Editing a nanobody against Drosophila whacked

The starting design is a 120-residue nanobody with no well-defined seat on its target, the TBC1 domain family member whacked (wkd) of Drosophila melanogaster. All structures and changes in binding described here are computed predictions, and none has been checked by measurement.

Target sequence: MATAPRSLDTISLCSTVSSCPDRNGFYGGFQRTDKPKEPLSKAQIIAREKKWLYMIDNWSIYMSKNYKKIRDRCRKGIPKSVRPKAWFYLSGAYLLKKKNPNVYNELLEKPGNPTTIEEIKKDKHRQFPFHEMFLDEQKVGQIELFNVLKAYSIYNPKVGFCQAQAPIAAFLLMHLPAEDAFWVFVSVCDVYLQDYFIPGLEVIQNDAGILEGLLKKTCPPVYRHLQKHKVEPLLYMTDWFLCAMTRTLPWETLLRVWDCFLAEGIRVIFKVALVIIGASLSRHKVRKTCTGLCETLAVLRSPEEHIVEEEFIINNMMRLNLRVEDFQIEHTRQKARRAKQKAQQEAESSGSGNGHRRNMPTL

Starting nanobody: QVQLQESGGGLVQPGGSLRLSCAASGFTFSEYWMSWVRQAPGEGREWVSSIRGSGGSTYYADSVKGRFTIARDNVKNTLYLLMDSLKSDDTAVYYCAKDSEYFLGDFDYWGQGTQVTVSS

In silico complex, binder last:
């Protein structure tokens, strides 16, 4: 069920309820914002715009010698007027386009795989939450969406087309001209979400395990609740990760998360997911009402409005006590777990296998 | 009206096999994720497996990986669960569930279920 749009000016944060939670917990571990953030003045906006334009004009120097400044400015939020150009540079798409000046147009002239083309046509006509948020250029946007997805399917035939890609492409087209959006899309699919869309979906399954391990560290009572009710992480995180939150977050929050995501990579998606899971299930009273699988999933699928607000998400993801090493530890654990599962699966197949069943496609 | 009808359950011995089927109608079957969910006596519901509308992607709970195979026939509007190497812990009512177009775990429509009993 879609929720009503929110305004920062109307946010009644839970300031009346708590002294802050202790430093581990949320009550937690997730702190609510007591007051709405003051809007920036016109002069403050102009000053930030000038700093961003200067960084863009000197991009290679900033990326090589002062990446922390790029990251910190992304965390503050990229001014609306410069955000499309900033995303083009943050993603590395400017280099891809420069190195491939005719490739997008050449791809558009090719016919494409007929089966893939039909999948794209069906999916672009289905509802996207963001499509209804945009102006009358929706028909032009549909043509451009088809073109970007077709071009990508030819560009990377190992992937072809995955339904989760359509909301990402549509989101980029709302900010950038079609060819620029295409190269940002290539970067997101092939670098940021590397191998997420390859048949078999091994990477998203591994990342589901990493998320679960990080939840155990950051929100142990919530982790235990999910274990008790056998709520597997793929059931709630798959769309969050495959679509890079484009189908999950309200508009203003999504923009801010993407400002961080394009600077810092997939770890931002993990952190946002942890905030949503932890905040949604942190209260014991809420967990008590989640008596089984479906009740728990319903809460995670429809988080309370304050949880997905811009400042709540950004502030709490930065407050998570997670370091690069924490991700590395979980990655190593999941690699070992998968190796063990693969060995057990092979042993069971050799003992009782009917090969036809094992060869059913996963695509 | 969405309708889901499971069949293929029964009594089997440990190590045996069964194939469950779910006939679907009332929606464009090929556009939706479909799932199997089971419920053992006295326990909550447990997700078993899901398959994307196109059939291109499958997911399995850890407890069944390597033993169960989910499949779909979008021409016949039928979902399948092939269960091999059955264990007593697999005893449950198995439900076919229509999931959403994009999300796993929505489970908005369910069949009546089919009983699978694994006992020696």

Residues are numbered sequentially along each chain, without an antibody scheme. Each round edits the best binder so far, the parent sequence, and is judged against it.

Round 1. Carrying Y102->K, the binder is predicted to bind as poorly as the parent sequence. It finds no dependable orientation with either an aromatic ring or a positive charge at this CDR3 position, so there are no contacts to interpret. The edit is dropped.

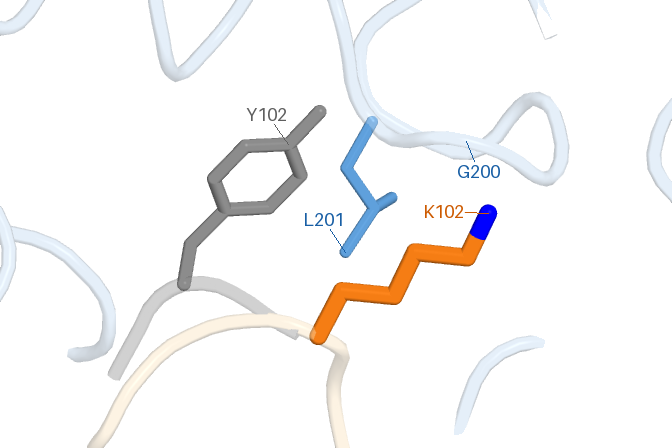
Y102->K near target G200 and L201, with the old binder laid onto the new pose, the old side chain gray, the new one orange and target residues blue. Dashes in these pictures mark polar contacts in a single prediction; a bond that most other predictions lack is treated as absent in the text.

Round 2. The thing to know about Y59->F is that it greatly strengthens the predicted interaction. The binder now settles, with this CDR2 ring against target L201, I204, Q205, L234 and T238. The patch is largely hydrophobic, so shedding the hydroxyl may make the ring easier to bury in this background. The edit is kept.

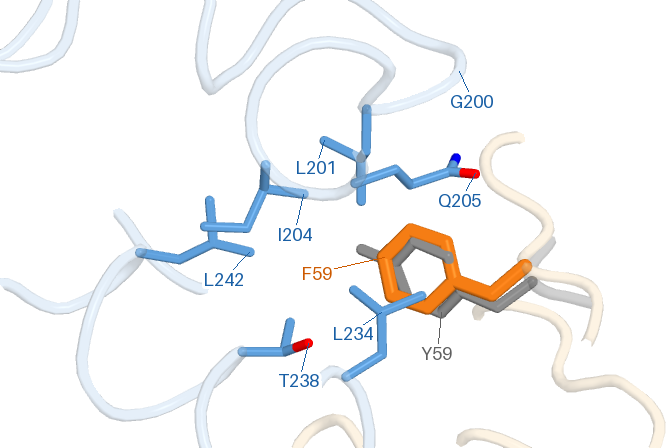
Y59->F among target L201, I204, Q205, L234 and T238.

Round 3. For F59->Y + E101->Y + Y102->E, predicted binding is about steady. Binder Y59 hydrogen-bonds to the target's L201 backbone. In CDR3, Y101 hydrogen-bonds to target D123, and E102 replaces packing against target R247 with a salt bridge. Binder G105 and D106 lose their bonds to target R301, perhaps offsetting those gains. The parent sequence stands.

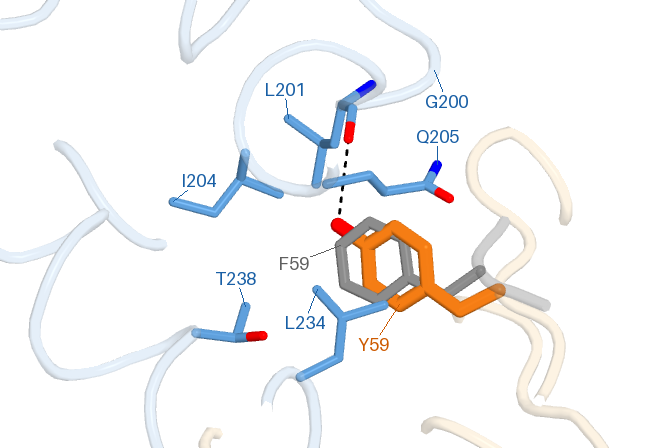
F59->Y beside target L201, I204, Q205 and L234.

Round 4. F59->Y + D62->K appears to improve modelled binding. Framework D62 pairs with target R337 but sits close to the like-charged target E232. Lysine instead forms a salt bridge with target E212 and a backbone hydrogen bond to E232, though R337 is now a like-charged neighbour. Binder Y59 again bonds to the target's L201 backbone. A better charge match is plausible, but neither edit is isolated. Both carry forward.

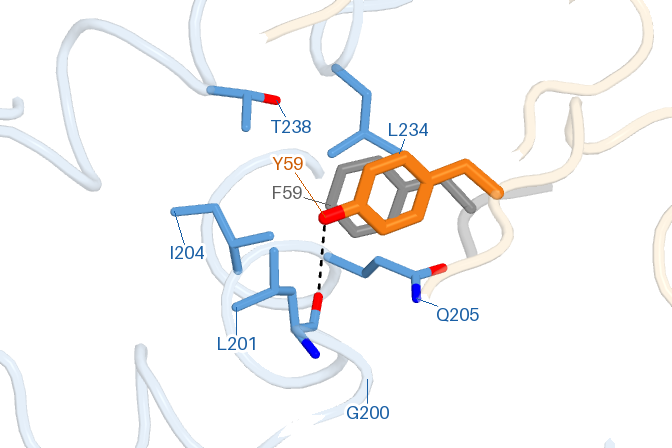
F59->Y with target G200, L201, I204, Q205, L234 and T238.

Round 5. The predicted outcome of L104->Y for engagement of the target is essentially no change. This CDR3 leucine rests on target L234 and L235, whereas tyrosine meets target D239 and R301 in a shifted pose. Binder F103 takes up contact with L234, which may compensate. Leucine stays.

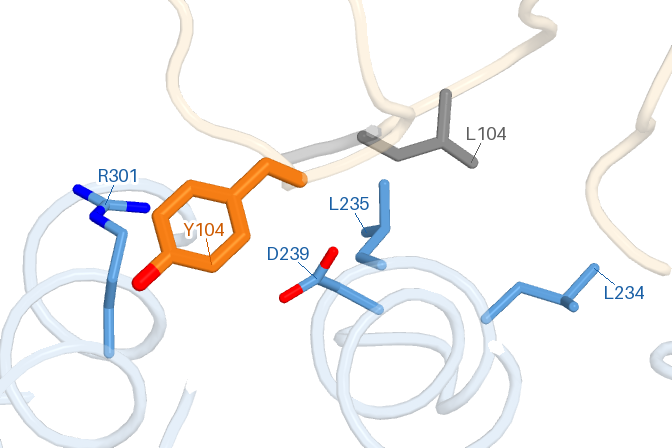
L104->Y with target L234, L235, D239 and R301.

Round 6. Carrying L104->W, the binder is predicted to bind far worse than the parent sequence. The pose shifts, the tryptophan lands on target L201, and binder Y59 loses both its hydrogen bond there and its contact with target L234. The indole seems too bulky for the leucine's place, and it is rejected.

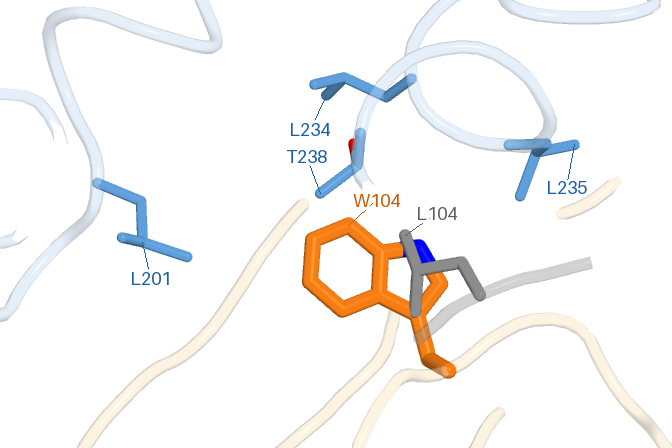
L104->W with target L201, L234, L235 and T238.

Round 7. The thing to know about F103->R is that it strengthens the computed interaction. This CDR3 phenylalanine lies against acidic target D239. Arginine keeps that contact and also reaches target R301. Its positive charge probably suits D239 enough to outweigh the repulsion from R301. The edit joins the parent sequence.

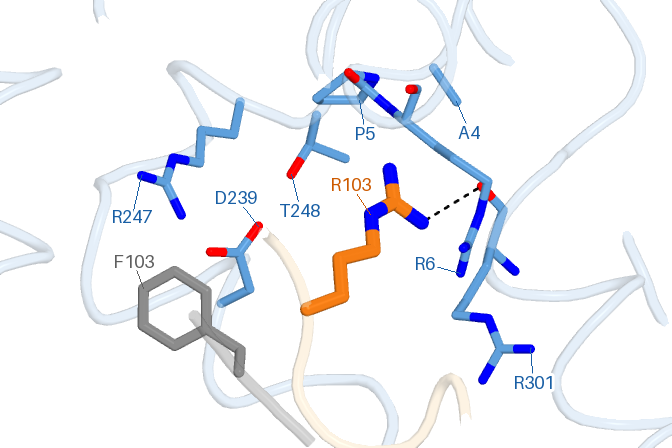
F103->R near target D239, R247 and R301.

Round 8. For Y59->L, predicted binding is roughly steady. Leucine gives up the hydrogen bond to target L201 but still touches target Q205 and L234, and binder W47 also comes to rest on L234. Nonpolar contact may matter more here than that bond. Tyrosine is retained.

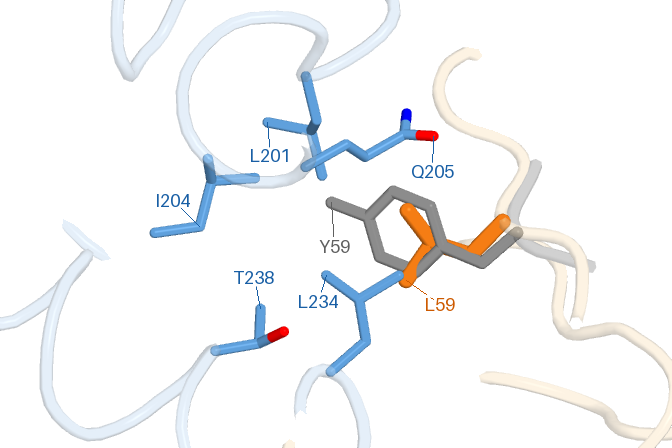
Y59->L beside target L201, Q205 and L234.

Round 9. Y59->W appears to impair modelled binding slightly. Tryptophan covers more of the patch, including target T238, but lacks the bond to the target's L201 backbone, and binder F107 loses touch with target L293. The larger ring may disturb the fit elsewhere. It is not kept.

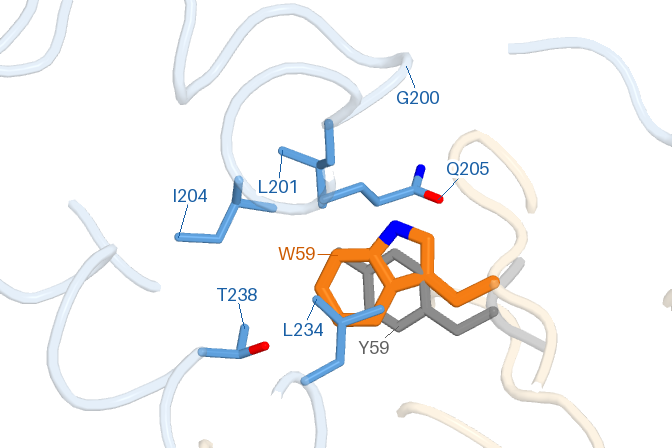
Y59->W among target L201, I204, Q205, L234 and T238.

Round 10. The predicted outcome of D106->M for engagement of the target is a large loss. This CDR3 aspartate forms a salt bridge with target R301. With neutral methionine the binder no longer adopts a reliable pose, suggesting that the charge pair helps anchor the loop. Aspartate stays.

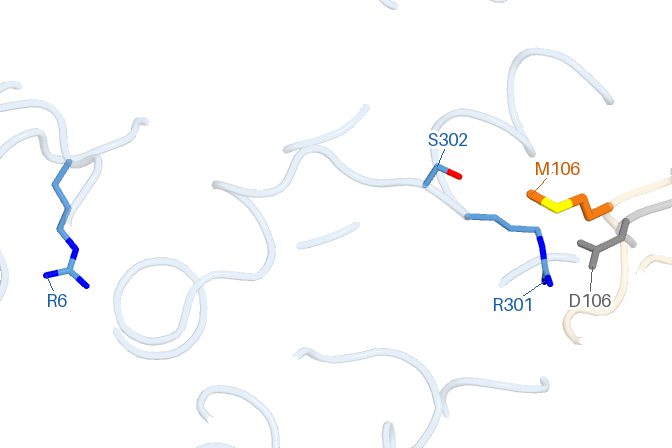
D106->M near target R6, R301 and S302.

Round 11. Carrying E101->Y + Y102->E, the binder is expected to bind better than the parent sequence. Position 101 trades a salt bridge with target R126 for a hydrogen bond to target D123, with the ring lying against both. Position 102 leaves target R126 and R247 for target Q163, to which binder R52 also gains a hydrogen bond. The pair brings no net gain alongside F59->Y in round 3, so context seems to matter. Both edits are kept.

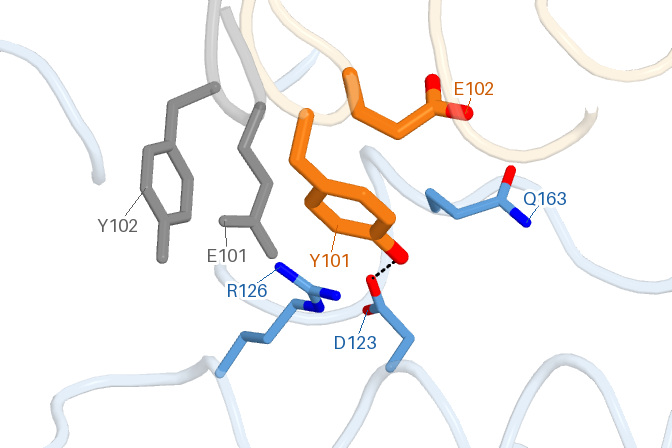
E101->Y + Y102->E with target D123, R126 and Q163, the old binder laid onto the new pose.

Round 12. The thing to know about T58->Y is that it weakens the predicted interaction. This CDR2 threonine only grazes target Q205, while tyrosine reaches T362 and L363 at the target's C-terminus. Contacts with a probably mobile tail may be worth little, and binder R52 meanwhile comes off target L201. The edit is dropped.

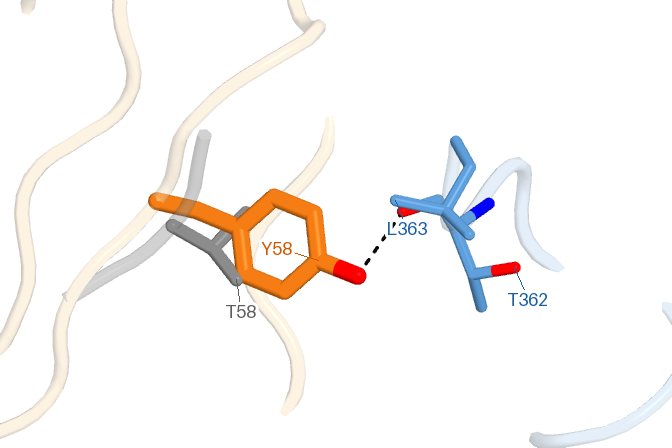
T58->Y beside target T362 and L363.

Round 13. For S100->E + E102->Y, predicted binding is lower. In CDR3, S100 has no lasting target partner, whereas E100 forms a salt bridge with target R6. Binder Y102 adds hydrogen bonds to target D123 and Q127. These contacts look favorable and do not explain the loss. The parent sequence is unchanged.

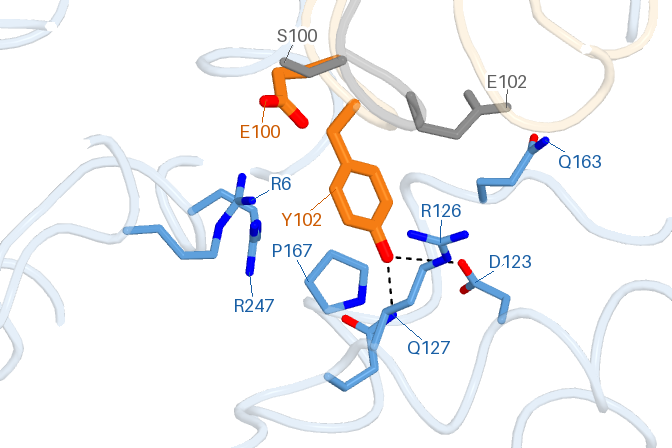
S100->E + E102->Y with target R6, D123, Q127, Q163 and R247.

Round 14. E102->Y alone appears to improve modelled binding slightly. Where glutamate touches only target Q163, tyrosine also hydrogen-bonds to target D123 and Q127 and nestles against R126, P167 and R247 of the target. The fuller fit likely accounts for the gain, and the comparison points to S100->E as the liability in round 13. Tyrosine carries forward.

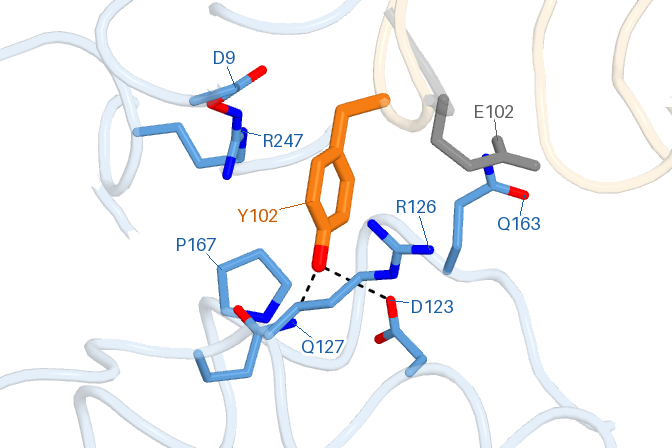
E102->Y among target D123, R126, Q127, Q163, P167 and R247.

Round 15. The predicted outcome of S57->T for engagement of the target is little or no change. Either CDR2 side chain sits against target G200 and L201, so the extra methyl group seems tolerated without adding much. Serine stays.

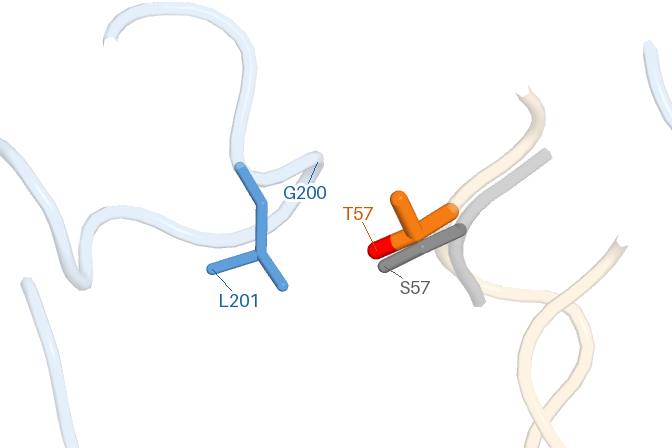
S57->T beside target G200 and L201.

Round 16. Carrying Y102->F, the binder is predicted to bind worse than the parent sequence. The ring still meets target R126 and R247, but the hydrogen bonds to target D123 and Q127 go, as does a salt bridge between binder R103 and target D239. The hydroxyl probably helps hold a ring of this size in place. The edit is rejected.

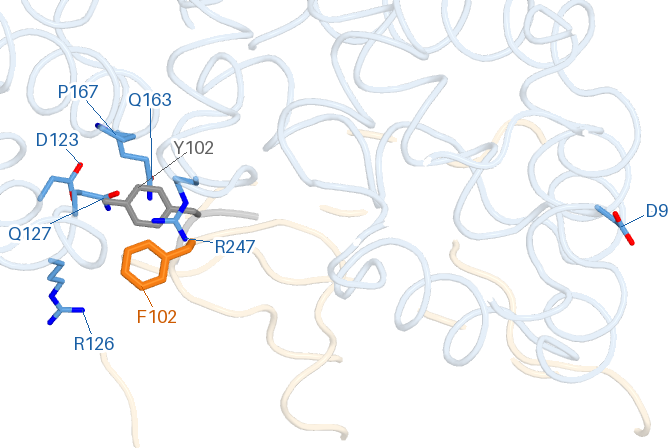
Y102->F with target D123, R126, Q127 and R247.

Round 17. The thing to know about F107->I is that it sharply weakens the computed interaction. This CDR3 phenylalanine lies on target L293 and L297, while the shorter, branched isoleucine makes no lasting contact. Binder R52, Y101 and Y102 also lose contacts with target Q163, so the ring may brace more than its own site. Phenylalanine stays.

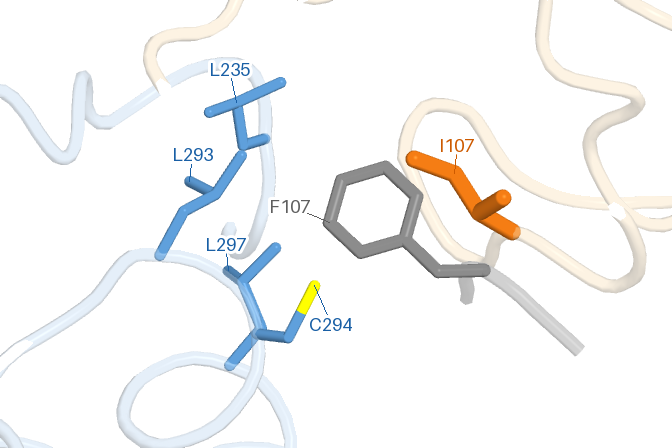
F107->I near target L235, L293, C294 and L297.

Round 18. For Y102->W + L104->F, predicted binding is about steady. Binder F104 reproduces leucine's contacts with target L234, L235 and T238. Binder W102 loses tyrosine's hydrogen bonds but lies against target R126, Q127, P167 and R247. Its broader ring may compensate where phenylalanine does not, although the two edits could also be cancelling. Neither is kept.

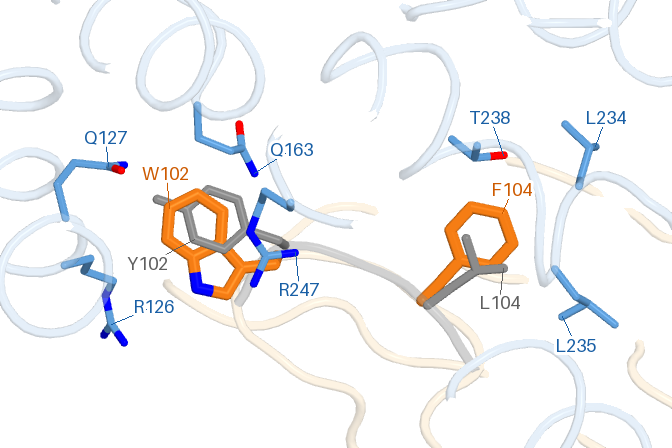
Y102->W + L104->F with target R126, Q127, L234, L235, T238 and R247.

The best design is the one from round 14, which has a confidently modelled interface and is predicted to bind far better than the start. Its net edits are D62->K + E101->Y + F103->R, since positions 59 and 102 both return to tyrosine.

Final nanobody: QVQLQESGGGLVQPGGSLRLSCAASGFTFSEYWMSWVRQAPGEGREWVSSIRGSGGSTYYAKSVKGRFTIARDNVKNTLYLLMDSLKSDDTAVYYCAKDSYYRLGDFDYWGQGTQVTVSS

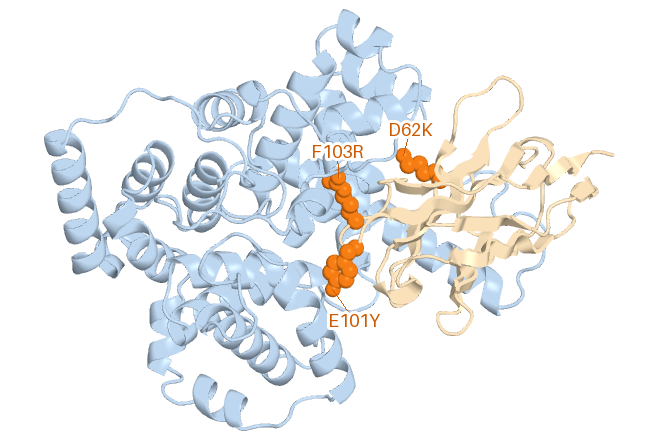
The whole final complex, with the target pale blue, the binder pale orange and the side chains that differ from the start as orange spheres.

The predictions favor a binder that covers two hydrophobic areas of this target. Binder Y59 and L104 share the surface running from target L201 and I204 to L234 and L235. Both positions accept leucine or a single aromatic ring, while tryptophan costs a little at 59 and a great deal at 104. The second area, target L293 and L297, seems to need the reach of binder F107.

Around these, the predictions favor matched polar groups: tyrosines at binder 101 and 102 facing target D123, R126, Q127 and Q163, aspartate at 106 for target R301, arginine at 103 for target D239 and, less certainly, lysine at 62 for target E212 and E232. They argue against methionine at 106, isoleucine at 107, phenylalanine at 102, and side chains at 58 or 100 whose new contacts lie at the ends of the target chain.